The starting design is a 90-residue minibinder that rests several strands and a helix against a helical stretch and a neighboring strand of its target, a TIGR02584 family CRISPR-associated protein from Alteromonadales. All structures and binding outcomes here are computed, and none has been tested experimentally.

Target sequence: MKHILLSAIGSHPQLITETLYDLYAAGKPHPDEIYVITTLDSVKKLKQGLLADGQLAKFEAHYSRQAAIINDNHIWVIEDSVGRPAFDAKNAQEQIAMADFITCKVYALTSRDDVAVHASVSGGRKTMAFYLGYAMSLLGRKQDELSHVFVN

Starting binder sequence: MPAIHFEPSDAELKRDPDDGGAPPIEFDLAMMNDDRVVAEFRAIARERDGRYFLELYDADVDPHGDGEEAADAETVEVILALFQAVQAAL

Co-folded model of the target and the binder:
């Protein structure tokens, strides 16, 4: 069983490592792969902190976890049906794109029998959390989970 | 199978300023995984041109139009139908 963390998040990569800590503390598996859904205005800071500054690698070294796979192909900027990226998802067109995008990504992952999806609502816009939770309510399976981390 | 569901509560019909649309419905909304609260919102369902949109705010915030809009009409209609059934019981 491959374990995947799916996180809809803004620009604050520490929320991913806090989610991973909650998995560690609960005795749950460290993910084999991490996927992130975000907006165009957030993606540069998120990539910088998570990948270039090494926040994930520092967490994995500290808690003796095998390195999760996450690269540029795992960081998804929300796009509409013609490939236009959502800048900040503050308007109705970008919200529709966000809802559809999140639903499609959840569907693709939950259609795979060899995968367990852990969805995280621990950050980003409230509508991201809503759409991720709703998609998981429709498409989630017995091996799948939804959680959140209180940061504030 | 995760038992993720949404629980609306504290429903009330609000009178909107005269814009010619249906009055908005304001309620609490909890996203649940089994018996565990995963997220909490204050929500307003507003009608525009025959469609309902859901605005989401932090719990305990007095909403003044700065919420994040959920534009998935199918999701909003499901929540609104559940909400209307609750209101009819009141």
């Amino acid at each position: 069983m491959k374990h995947i963390l799916l996180s809809a998040i803004g620009s604050h990569p520490q929320l991913i490592t806090e989610t991973l800590y909650d998995l560690y503390a609960a005795g749950k598996p460290h993910p084999d792969e991490i996927y992130v859904i975000t907006t165009l205005d957030s993606v540069k800071k998120l990539k910088q902190g998570l990948l270039a500054d090494g926040q994930l690698a520092k967490f994995e070294a500290h808690y003796s976890r095998q390195a999760a796979i996450i690269n540029d192909n795992h960081i998804w900027v929300i796009e509409d049906s013609v490939g236009r990226p959502a800048f900040d998802a503050k308007n109705a067109q970008e919200q529709i794109a966000m809802a559809d995008f999140i639903t499609c990504k959840v569907y693709a992952l939950t259609s795979r029998d060899d995968v367990a999806v852990h969805a995280s609502v621990s950050g980003g816009r409230k509508t991201m959390a809503f759409y991720l939770g709703y998609a998981m309510s429709l498409l989630g399976r017995k091996q799948d989970e939804l959680s959140h981390v209180f940061v504030n | 199978m995760p038992a993720i569901h949404f629980e609306p509560s504290d429903a009330e019909l609000k009178r909107d300023p005269d814009d010619g649309g249906a009055p908005p419905i304001e309620f609490d909304l909890a996203m649940m995984n089994d018996d565990r609260v995963v997220a909490e919102f204050r929500a307003i369902a507003r009608e525009r041109d025959g469609r309902y949109f859901l605005e989401l705010y932090d719990a305990d915030v007095d909403p003044h139009g700065d919420g994040e809009e959920a534009a998935d009409a199918e999701t909003v209609e499901v929540i609104l139908a559940l909400f209307q059934a609750v209101q009819a019981a009141l």

The binder's F6, L29, L56, T75 and I79 gather around target F130, while its V38 lies along target L146, S147 and H148. Binder D58 and E68 form salt bridges with target K126 and R125, respectively. This design is the current lead at the outset.

Is the mutant with A to F at position 39 better, worse or the same as the current lead for binding the target?

Result: Far better, as predicted. Alanine only grazes target H148, whereas phenylalanine settles against it, probably because the larger ring fills empty space. Binder R36 also gains a salt bridge to target E145, and binder E68 replaces D58 as the salt-bridge partner of target K126. This mutant becomes the current lead.

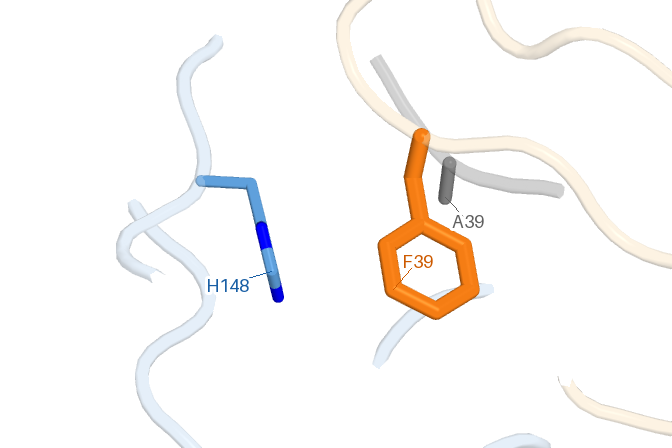
A to F at position 39 beside target H148, with the old side chain gray, the new one orange and the target blue. Throughout, dashed lines are the polar contacts of just the one model drawn; the text counts only contacts that most of the models share.

Do F to R at position 41, A to E at position 71 and I to V at position 79 leave the target bound more firmly?

Result: No, the predicted hold is far weaker. In the current lead, F41 and I79 both touch target F130, and the backbone of A71 hydrogen bonds to target Y131. The mutant cannot be placed reliably, so its contacts are unknown. New charges beside a nonpolar patch may be costly, but no single mutation can be blamed. None is kept.

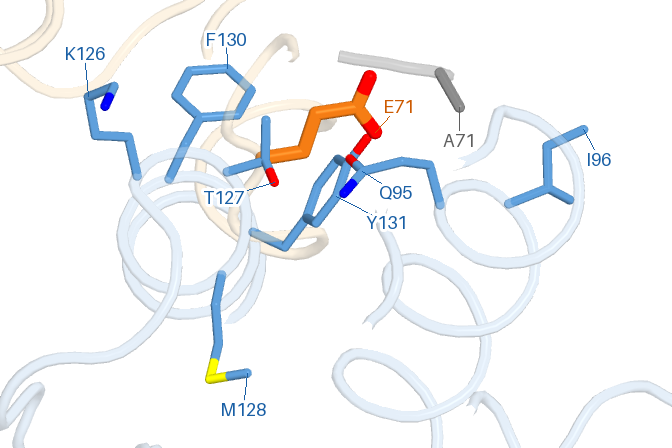
A to E at position 71, with the mutant laid onto the earlier pose near target T127, F130 and Y131.

How should the mutant with M to S at position 1 and I to P at position 79 rank against the current lead?

Result: Far above it in predicted binding. M1 has no consistent contact in the current lead, while serine meets target G140 and forms a backbone-to-backbone hydrogen bond with target S137. Position 79 moves from target F130 to Y134. The whole pose shifts, so the gain may reflect a better overall seating. Both mutations are carried forward.

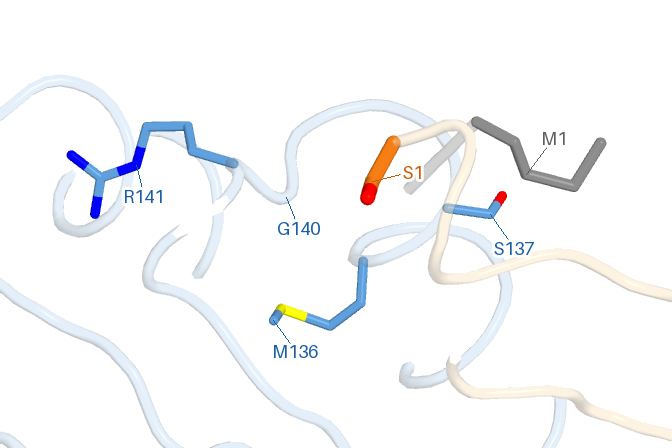
M to S at position 1 near target S137 and G140, with the old binder laid onto the new pose.

Is binding better, worse or the same with F to P at position 6, P to Y at position 24 and V to A at position 76?

Result: Better, by prediction. Position 6 gives up target F130 and G133 but keeps Y134, and position 76 gives up target T127 but keeps F130 and Y131. Position 24 makes no lasting contact in either form. Binder E74 gains a hydrogen bond to target T127, and binder F39 reaches target F130, so smaller side chains may let others settle closer. All three mutations join the current lead.

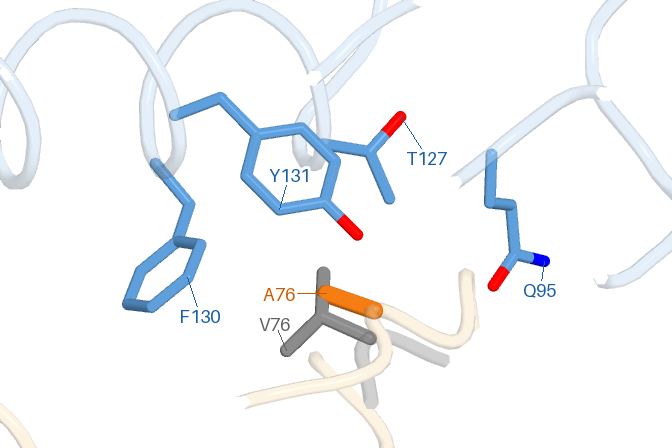
V to A at position 76 among target T127, F130 and Y131.

Is the target held more firmly with R to V at position 36, F to S at position 39 and E to S at position 74?

Result: No, far less firmly in the prediction. Position 36 loses its hydrogen bond to the backbone of target L146, and position 39 lets go of target A129, F130 and H148. Binder E74 has salt bridges to target R125 and K126 and hydrogen bonds to K126 and T127, while serine merely touches K126. Any of these losses could contribute, and the current lead stays.

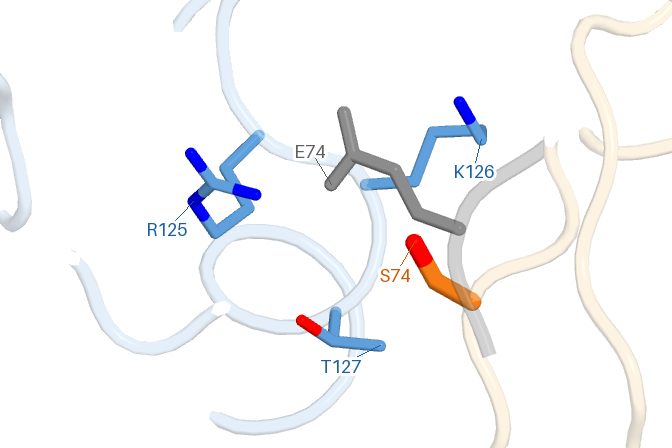
E to S at position 74 beside target R125, K126 and T127.

Where does E to R at position 77 rank against the current lead?

Result: About level in predicted binding. Either residue hydrogen bonds to target Y131 through its own backbone, which probably explains why reversing the side chain's charge matters so little. The mutation is not kept.

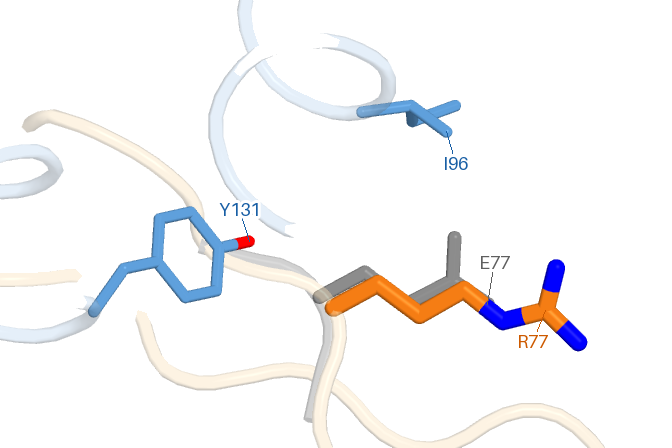
E to R at position 77 near target I96 and Y131.

Do R to F at position 51 and L to N at position 56 make binding better, worse or the same?

Result: Far worse, as modeled. Position 51 loses only a faint touch on target I96. L56 nestles against target K126, T127 and F130, whereas the similarly sized but polar asparagine holds none of them. That loss seems the likelier cause, although the mutations are not tested separately. Both are dropped.

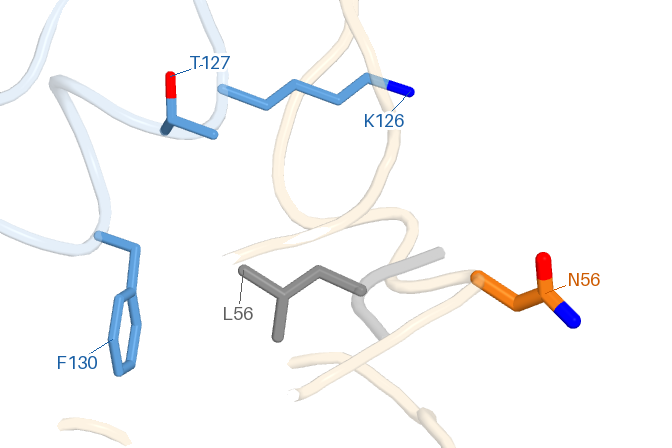
L to N at position 56 beside target K126, T127 and F130.

Does V to I at position 86 leave the target bound more firmly?

Result: No, the expected hold is about the same. Neither side chain at this site in the binder's second helix stays in contact with the target. Binder F39 picks up target V121 without evident benefit, and the current lead is unchanged.

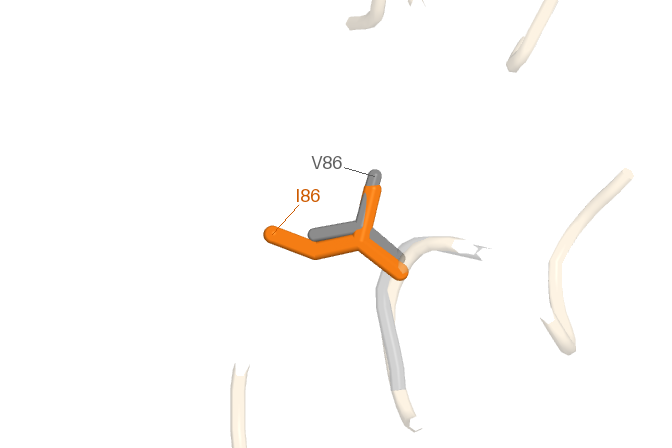
V to I at position 86, with no target residue close enough to draw.

How should the mutant with V to A at position 38, L to F at position 54 and E to R at position 77 be ranked?

Result: Roughly level with the current lead in computed binding. Alanine keeps target L146 but no longer reaches S147 or H148. Position 54 still meets target F130, and position 77 retains its backbone bond to target Y131. The changes may each be mild or may offset one another. None is carried forward.

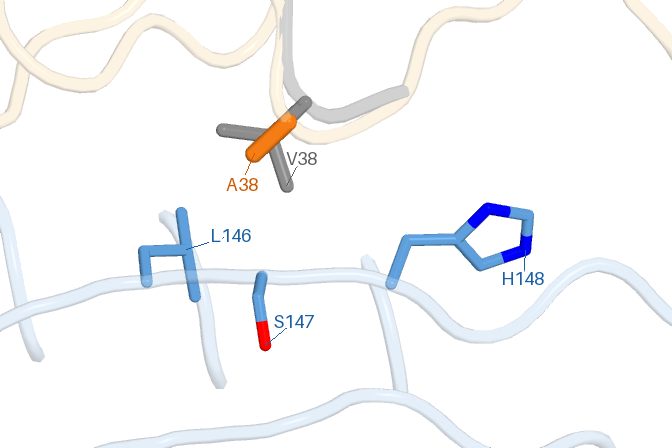
V to A at position 38 along target L146, S147 and H148.

Is the mutant with A to S at position 30 and N to D at position 33 better, worse or the same?

Result: About the same in predicted binding. Position 30 has no stable contact before or after. Aspartate preserves asparagine's hydrogen bond to the backbone of target L146, and its negative charge appears tolerated despite lying near target E145. The current lead stands.

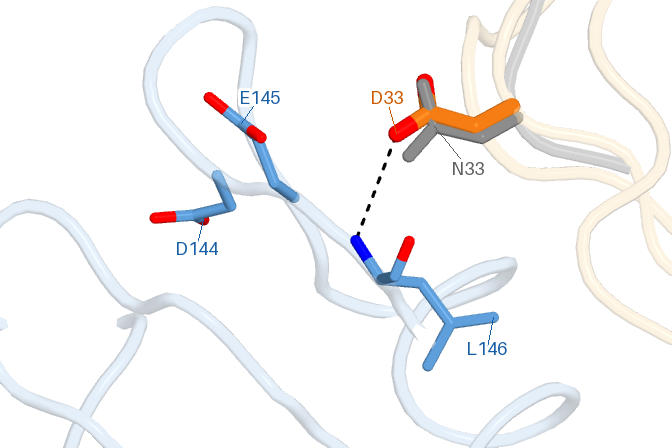
N to D at position 33 near target D144, E145 and L146.

Does A to Y at position 76 give a firmer hold on the target than the current lead has?

Result: No, the modeled hold is far weaker. Alanine tucks against target F130 and Y131, but tyrosine lies against target Q95, R125 and T127 instead. Binder L56 loses target F130, and binder E74 loses its salt bridge to target R125. The ring is probably too bulky for alanine's niche and displaces the binder. Alanine stays.

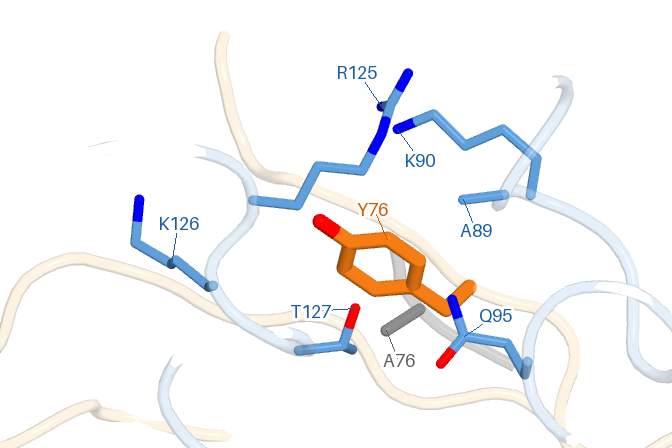
A to Y at position 76 near target Q95, R125 and T127, with the old binder laid onto the new pose.

Where should T to S at position 75 rank against the current lead?

Result: About level in expected binding. Both residues only brush target Q95 and T127, so threonine's extra methyl group seems to add little. A salt bridge from binder R36 to target E145 brings no clear advantage, and the mutation is set aside.

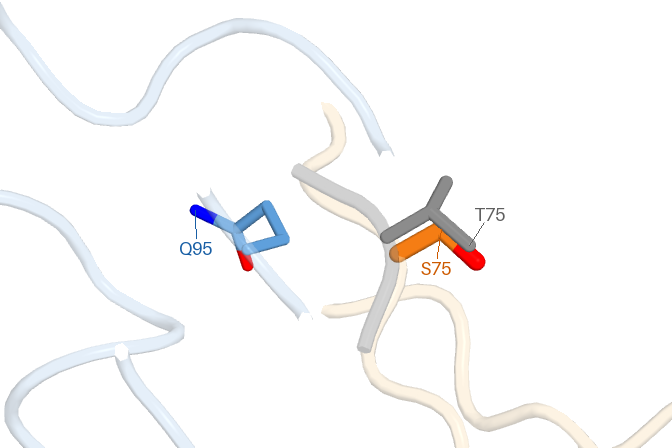
T to S at position 75 near target Q95.

Is binding better, worse or the same with F to R at position 39 and Y to F at position 57?

Result: Far worse, by prediction. Arginine keeps target H148 and hydrogen bonds to the backbone of target V121, but gives up target A129 and F130. Binder I4 also comes away from target M136, E145 and L146. Position 57 skims target K126 either way, so exchanging the ring at 39 for a charge is the more plausible cause, though it is not isolated. Neither mutation is kept.

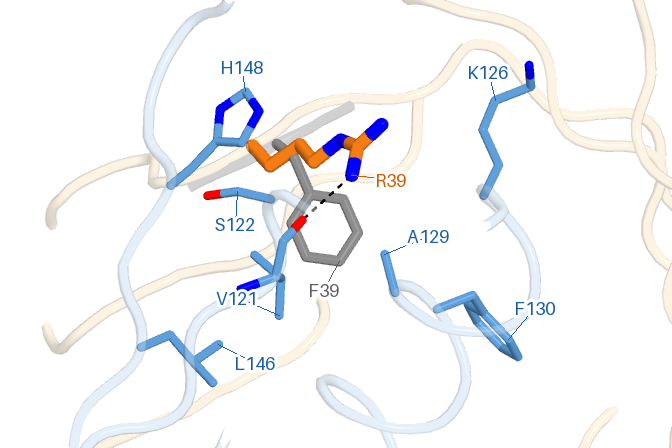
F to R at position 39 among target V121, A129, F130 and H148.

Do V to M at position 38 and Y to D at position 57 leave the target bound more firmly?

Result: No, far less firmly as computed. Methionine retains target L146 and S147 but loses H148. Aspartate turns a glancing contact with target K126 into a salt bridge, yet binder D58 loses its own bridge to that lysine. Binder F39 also leaves target F130. The new charge pair seems only to replace an old one while nearby packing is disturbed. The current lead remains.

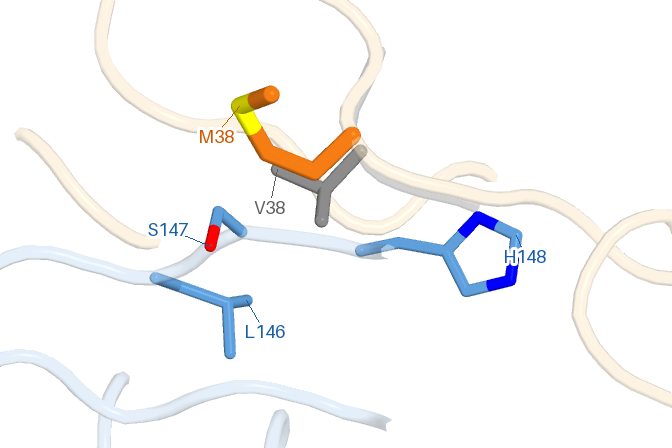
V to M at position 38 beside target L146, S147 and H148.

How does the mutant with V to E at position 38 and F to I at position 41 rank against the current lead?

Result: Far below it in predicted binding. Glutamate keeps target L146 and makes a backbone hydrogen bond to target H148, but lacks valine's snug fit with S147 and H148. Isoleucine scarcely reaches target K126 and F130, where phenylalanine rests, and binder F39 loses F130 too. Poorer nonpolar packing at either site could be responsible. Both mutations are discarded.

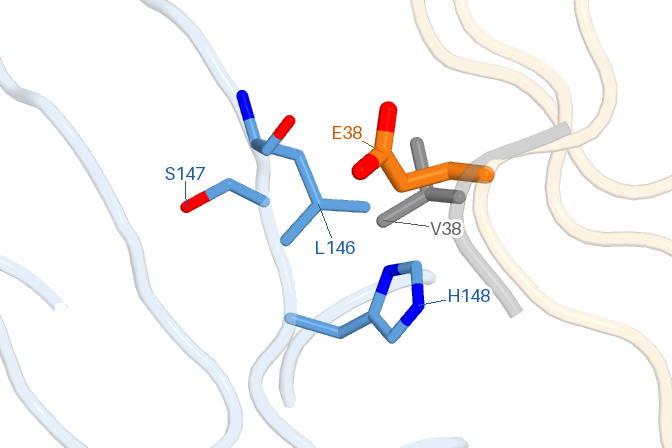
V to E at position 38 next to target L146, S147 and H148.

The best design overall is the fourth mutant, predicted to bind far better than the start and with a confidently modeled interface. It carries M to S at position 1, F to P at position 6, P to Y at position 24, A to F at position 39, V to A at position 76 and I to P at position 79.

Final binder sequence: SPAIHPEPSDAELKRDPDDGGAPYIEFDLAMMNDDRVVFEFRAIARERDGRYFLELYDADVDPHGDGEEAADAETAEVPLALFQAVQAAL

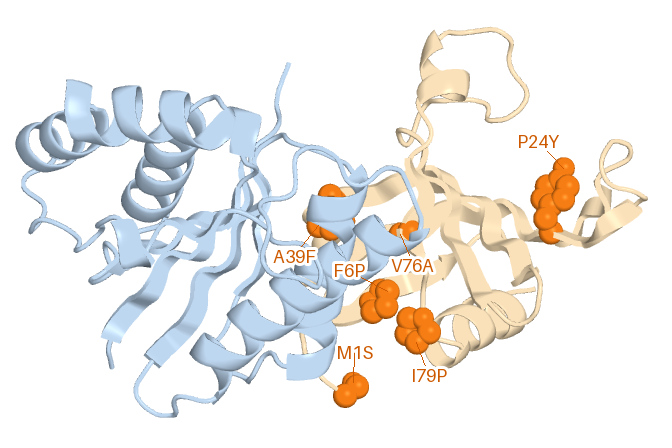
The final complex, with the target pale blue, the binder pale orange and side chains that differ from the start as orange spheres.

The predictions favor a binder that covers target F130 and its neighbors with nonpolar side chains. The clearest preferences, each tested alone, are phenylalanine over alanine at binder position 39 and small alanine over tyrosine at 76. Combined mutations also suggest keeping an aromatic ring at 41, leucine at 56 and a compact nonpolar residue at 38. Serine at 1 and prolines at 6 and 79 belong to favored combinations, with their individual shares unknown. Around this core, the favored design sets acidic E74 and D58 against the target's basic R125 and K126 patch, while binder N33 and R36 hydrogen bond to the backbone of target L146.

Binder positions 30, 33, 54, 75, 77 and 86 tolerate the substitutions tried. The predictions argue against bulk at 76 and, less directly, against polar or charged replacements at 38, 39, 41 and 56, even where these come with a new hydrogen bond.